User: How can a small binder grip a surface where charged side chains crowd around a few hydrophobic ones? The target is the repressor LexA from Gammaproteobacteria.

Target sequence: MNEPHPLPPRQAAALAAIERHFERHTAMPTVRELAQALDCSVRAAAELIEKLVQRGALYKVPGVSRGLRLTTPPAPRLRLPLVGRIAAGRPILAADQVEDRLEVDPGLFRPRPDWLFRVQGWSMRNLGVLPGDLVGVREDPDPSPGAVVAALVPDPHTGDRLLTLKRYRRRGGQVVLLSEHDDQVEYAPQVYAPDAVQLIGVYAGLIRPVTVP

Starting binder: RRRRDDDEDEEFRRRMRKLFFKSLEKLLEDPGEKGVKKIKKFLKAVAAYLSVDEDNDFKAEMKKEFKKMIKESKFSKKDVDELMEFIKKLLQ

Reply: It must cover the hydrophobic groups while leaving the charges either paired or in water. The target's strands present R167, R169, R171, V176, L178 and V191, and its loops add E180, D182, D183, Q184, V185 and P189. The binder, whose residue numbers all fall below 100, meets them with helices 1 and 2. All structures and outcomes here are computational predictions, plausible estimates rather than measured results.

User: What happens to the starting binder with R15K and Y49F?

Reply: This mutant ranks higher and becomes the baseline. On helix 1, K15 keeps the salt bridge to target E180 without arginine's close approach to the positive R167. On helix 2, F49 still touches target P189 and adds V176. Less repulsion and a more hydrophobic ring are both plausible reasons.

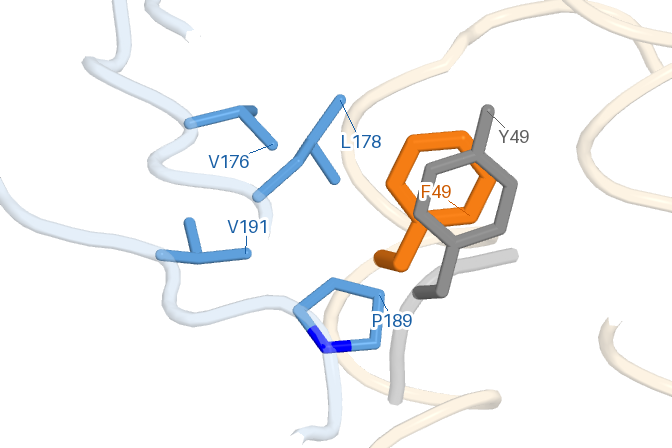
Y49F beside target V176, L178, P189 and V191, with the old side chain gray, the new one orange and the target's residues blue. Each close-up shows one of several predicted models, with close polar atoms joined by dashes; the text counts only contacts that most of the models share.

User: What about F12Q with S23K?

Reply: They are predicted to destabilize the complex severely, leaving no reliable arrangement. On helix 1, F12 lies against target R169, R171 and L178, while S23 hydrogen-bonds to the backbone of D182 and Q184. Glutamine gives up the broad ring, and lysine is probably too long to reproduce serine's bonds.

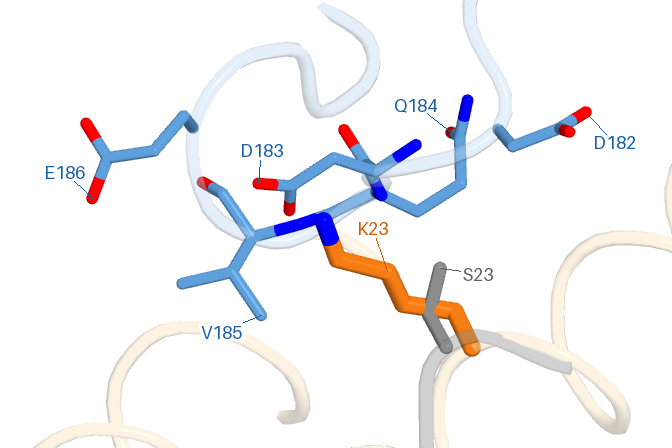
S23K, laid onto the baseline's pose, near target D182, Q184 and V185.

User: And F12E, F20A and E54H?

Reply: The mutant ranks far lower, and its placement is uncertain. Glutamate might seem to suit the target's arginines, but it cannot cover their hydrocarbon stems as F12 can. Alanine removes the helix 1 ring touching target Q184 and P189, and E54H changes a loop residue touching G172. The effects cannot be separated.

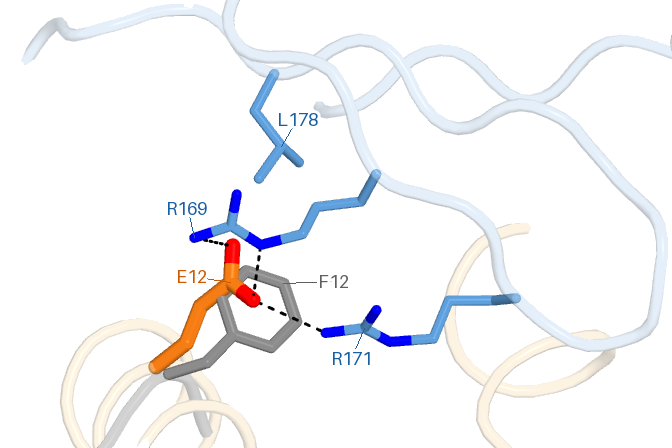
F12E beside target R169, R171 and L178.

User: How do K15Y and E54N fare?

Reply: The modelled interaction gets weaker. Y15 rests against target E180 and hydrogen-bonds to it, but the salt bridge is gone. N54 loses the contact with target G172. A charged partner may suit E180 better, though the loop replacement could also be responsible.

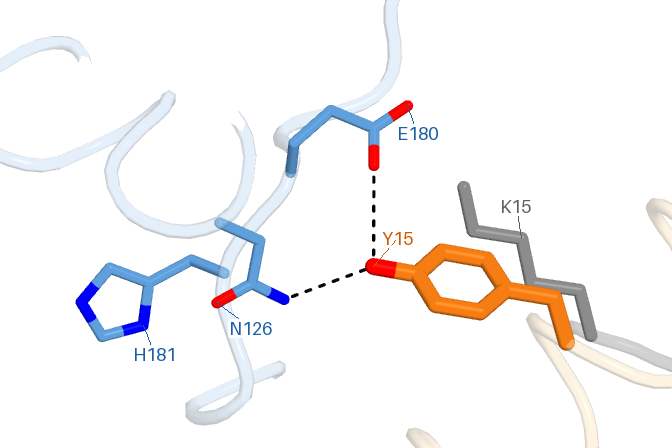
K15Y near target N126, E180 and H181.

User: Suppose the replacements are F42L and D53R.

Reply: Together they are predicted to impair binding greatly, and no dependable pose emerges. On helix 2, F42 covers target Q184 and V185, and D53 pairs with R171. Leucine offers less surface, while arginine would turn an attraction into a likely repulsion.

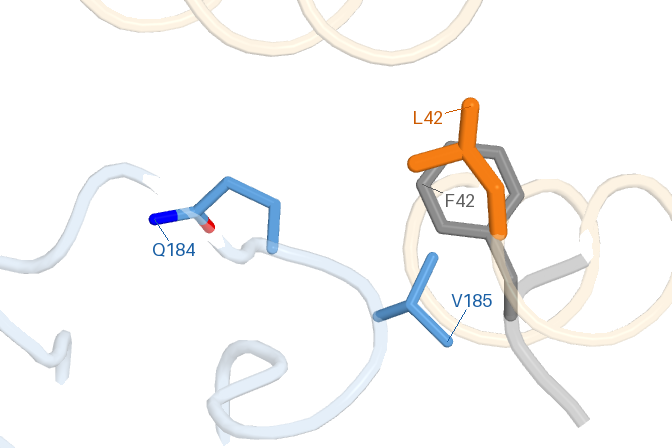
F42L beside target Q184 and V185.

User: What do L19V, F20L and F49H do?

Reply: They are predicted to be very harmful, with the binder no longer confidently placed. L19 and F20 meet target Q184, and F20 and F49 share P189. Shrinking the first two and making the third more polar probably erodes the hydrophobic cover of this loop.

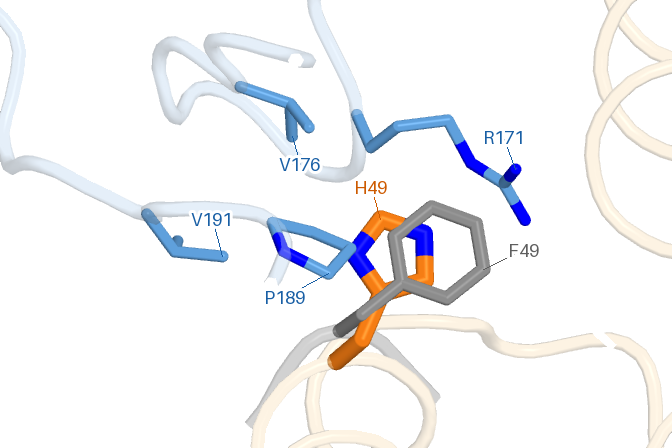
F49H near target R171, V176, P189 and V191.

User: How about F12A with F20Y?

Reply: This pair ranks far below the baseline and yields no trustworthy complex. Alanine cannot span target R169, R171 and L178. Tyrosine keeps a ring for Q184 and P189, but its hydroxyl needs room and a partner. The loss of F12 alone might explain the result.

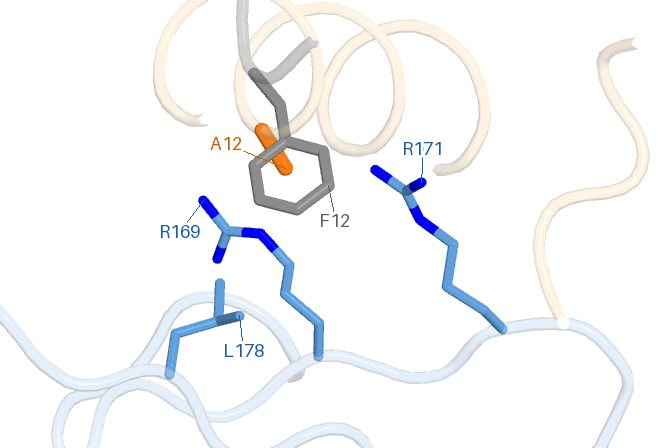
F12A beside target R169, R171 and L178.

User: What is the prediction for L27F, A45V and D53Q?

Reply: They are predicted to stabilize the complex, and this mutant is the new baseline. F27, on helix 1, reaches target D183 as well as V185. V45, on helix 2, only grazes the loop, and Q53 leans against R171 without the former salt bridge.

Other contacts rearrange: F12 trades target L178 for V176, L19 picks up L178, and F49 gains V191. Meanwhile K22 loses its salt bridge to D182, and F42 loses Q184. Broader hydrophobic contact may outweigh the lost charge pairs, but no single replacement can take the credit.

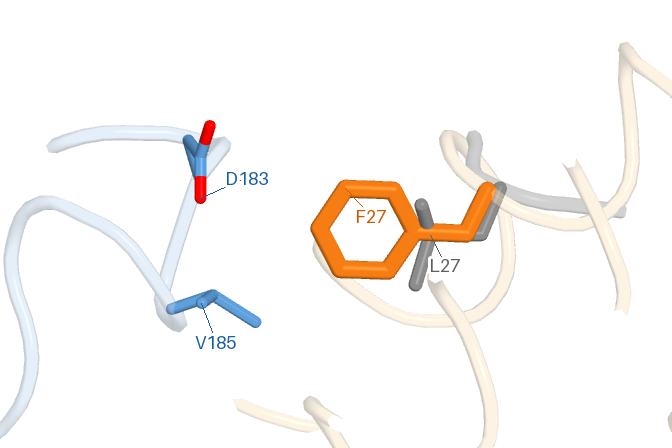
L27F beside target D183 and V185, with the old binder laid onto the new pose.

User: And M16W, F27V and Q53E?

Reply: The set is predicted to be harmless but brings no clear gain, so the baseline stays. The binder shifts: W16, on helix 1, keeps target L178 and exchanges P189 for E180, while V27 only brushes V185. E53 and D9 form salt bridges with target R169, but R13 also approaches that positive charge. Gains and losses seem to cancel.

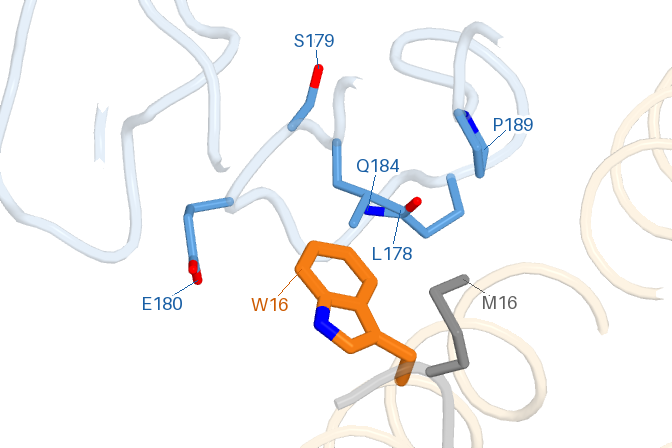
M16W near target L178, E180, Q184 and P189.

User: What follows from R13K, F42W and F49A?

Reply: The modelled interaction gets much weaker, with no well-defined pose. K13 retains the positive charge that helix 1 holds near target R171. Tryptophan may be too bulky where F42 meets V185, and alanine removes the ring that spans V176, P189 and V191.

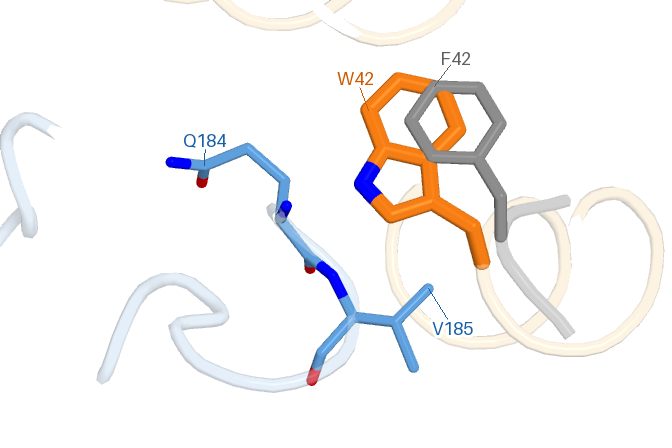
F42W, laid onto the baseline's pose, beside target Q184 and V185.

User: What about F20N and V45H?

Reply: A large destabilization is predicted, and the binder's position becomes unclear. Asparagine is small and polar where F20 covers target Q184 and P189. V45 makes only light contact with Q184, V185 and A188, but that need not mean there is room for histidine.

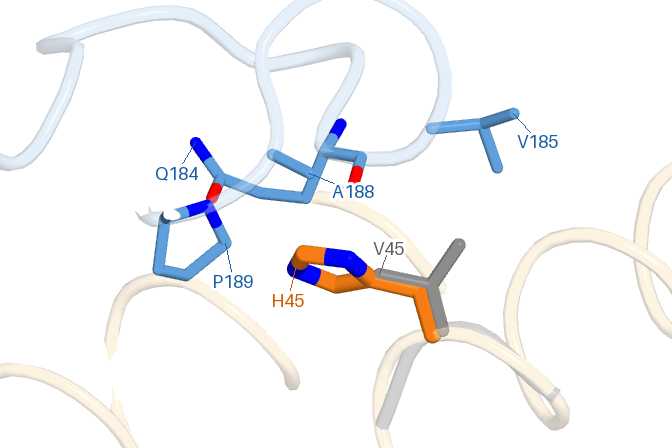
V45H, laid onto the baseline's pose, near target Q184, V185, A188 and P189.

User: How do F12H, Q53E and D55N compare?

Reply: They rank far lower and give no convincing pose. All three positions touch target R171. Histidine is smaller and more polar than F12, and asparagine cancels the charge behind a salt bridge from the loop residue D55. Q53E is tolerated in another combination, so suspicion falls more on the other two.

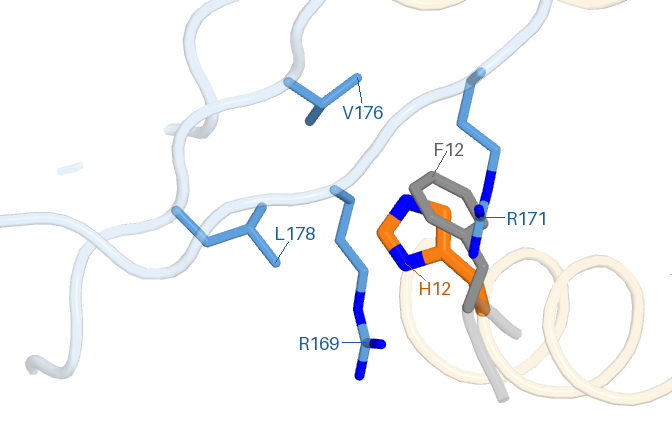
F12H beside target R169, R171, V176 and L178.

User: And K15N, F20L and S23Y?

Reply: Binding is predicted to suffer heavily, with no reliable docking. The mutant removes the charge paired with target E180, reduces the cover over Q184 and P189, and puts a large ring where serine bonds to the loop's backbone. Any of these could contribute.

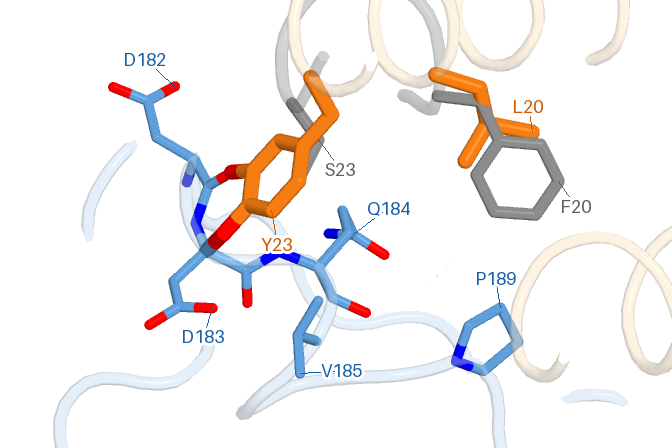
S23Y and F20L near target D182, Q184, V185 and P189.

User: What happens with R13V and V52A?

Reply: These replacements are predicted to improve binding and are carried into the baseline. V13 just skims target R171, where R13 brings two positive charges close together. A52, on helix 2, gives up a faint contact with target V191. Relief of repulsion is the likelier explanation, though it is not isolated.

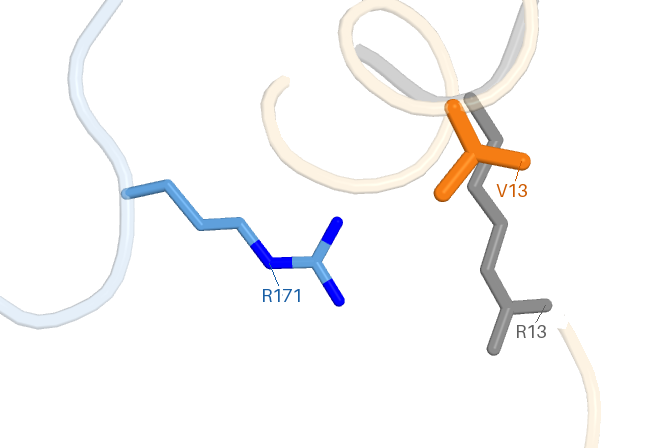
R13V beside target R171.

User: How about M16W with L91F?

Reply: The mutant ranks far lower, without a credible pose. M16 touches target L178 and P189, while L91, on helix 4, has no lasting target contact. Since W16 is tolerated in a shifted pose alongside other replacements, its fit may depend on context, or F91 may disturb the binder's fold. The contacts do not settle it.

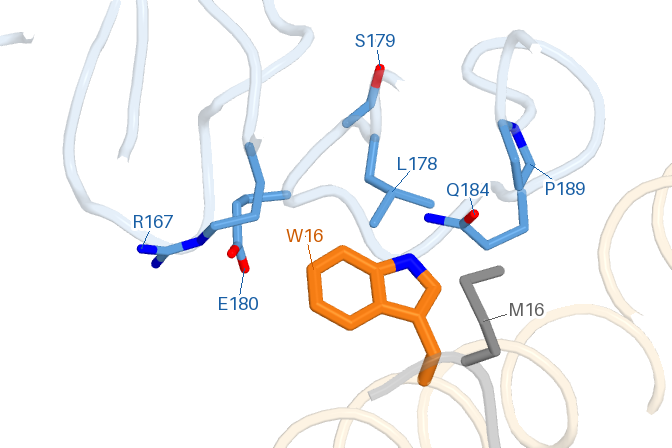
M16W near target L178, E180, Q184 and P189.

User: What do V13Y and V45H give?

Reply: They are predicted to be strongly harmful, and the complex loses definition. Both put rings in place of lightly touching valines, V13 by target R171 and V45 by Q184 and A188. Both mutants containing H45 fare badly, which suggests crowding there without proving it.

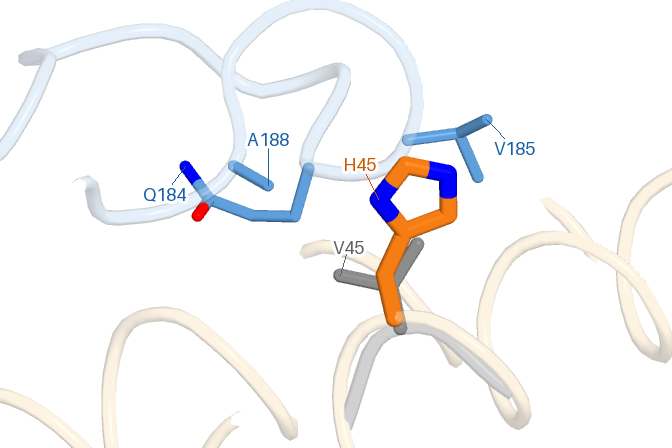
V45H beside target Q184, V185 and A188.

User: And K15R with F27L?

Reply: The modelled interaction weakens sharply, and no pose is dependable. K15 pairs with target E180 and now also lies near R167, so arginine may worsen the repulsion. Leucine may forfeit F27's reach to D183. Yet both residues occur in the starting binder, so the contacts do not fully explain so large a drop.

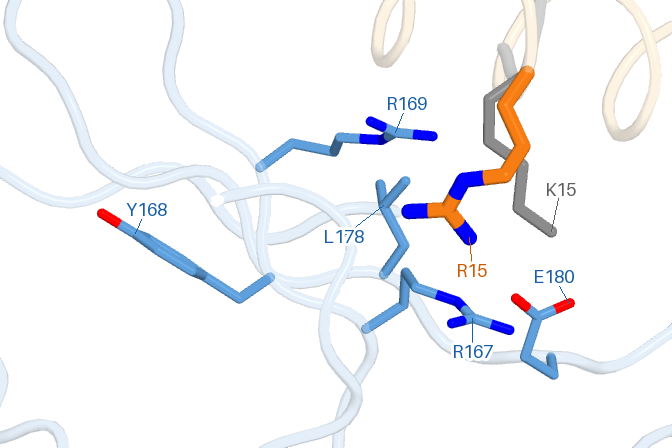
K15R, laid onto the baseline's pose, near target R167, R169, L178 and E180.

User: Which design is best overall, and what does this target want?

Reply: The best carries R13V, R15K, L27F, A45V, Y49F, V52A and D53Q. It ranks far higher than the start, and its interface is predicted with confidence.

Final binder: RRRRDDDEDEEFVRKMRKLFFKSLEKFLEDPGEKGVKKIKKFLKVVAAFLSAQEDNDFKAEMKKEFKKMIKESKFSKKDVDELMEFIKKLLQ

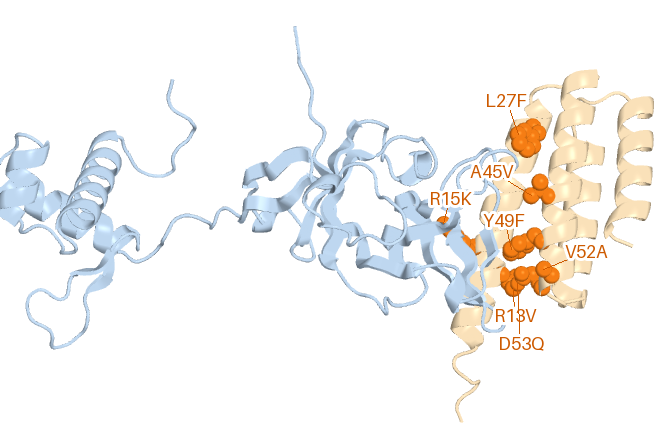
The whole final complex, with the target pale blue, the binder pale orange and side chains that differ from the start as orange spheres.

The predictions favor a broad hydrophobic face rich in phenylalanine. F12 covers target R169, R171 and V176, F20 covers Q184 and P189, and F49 meets P189 and V191. M16 and L19 lie against L178, while F27 and F42 meet V185. Every mutant replacing F12, F20, F42 or F49 ranks far lower, although each carries other replacements too.

Around that face, the predictions favor a small hydrogen-bonding serine at binder position 23 for the backbone of target D182 and Q184. They also favor matched charges: K15 with target E180, K38 with D183, and D55 with R171. They argue against positive side chains at binder positions 13 and 53 near R171, bulky rings at 13, 23 and 45, and small or polar substitutes for the central phenylalanines.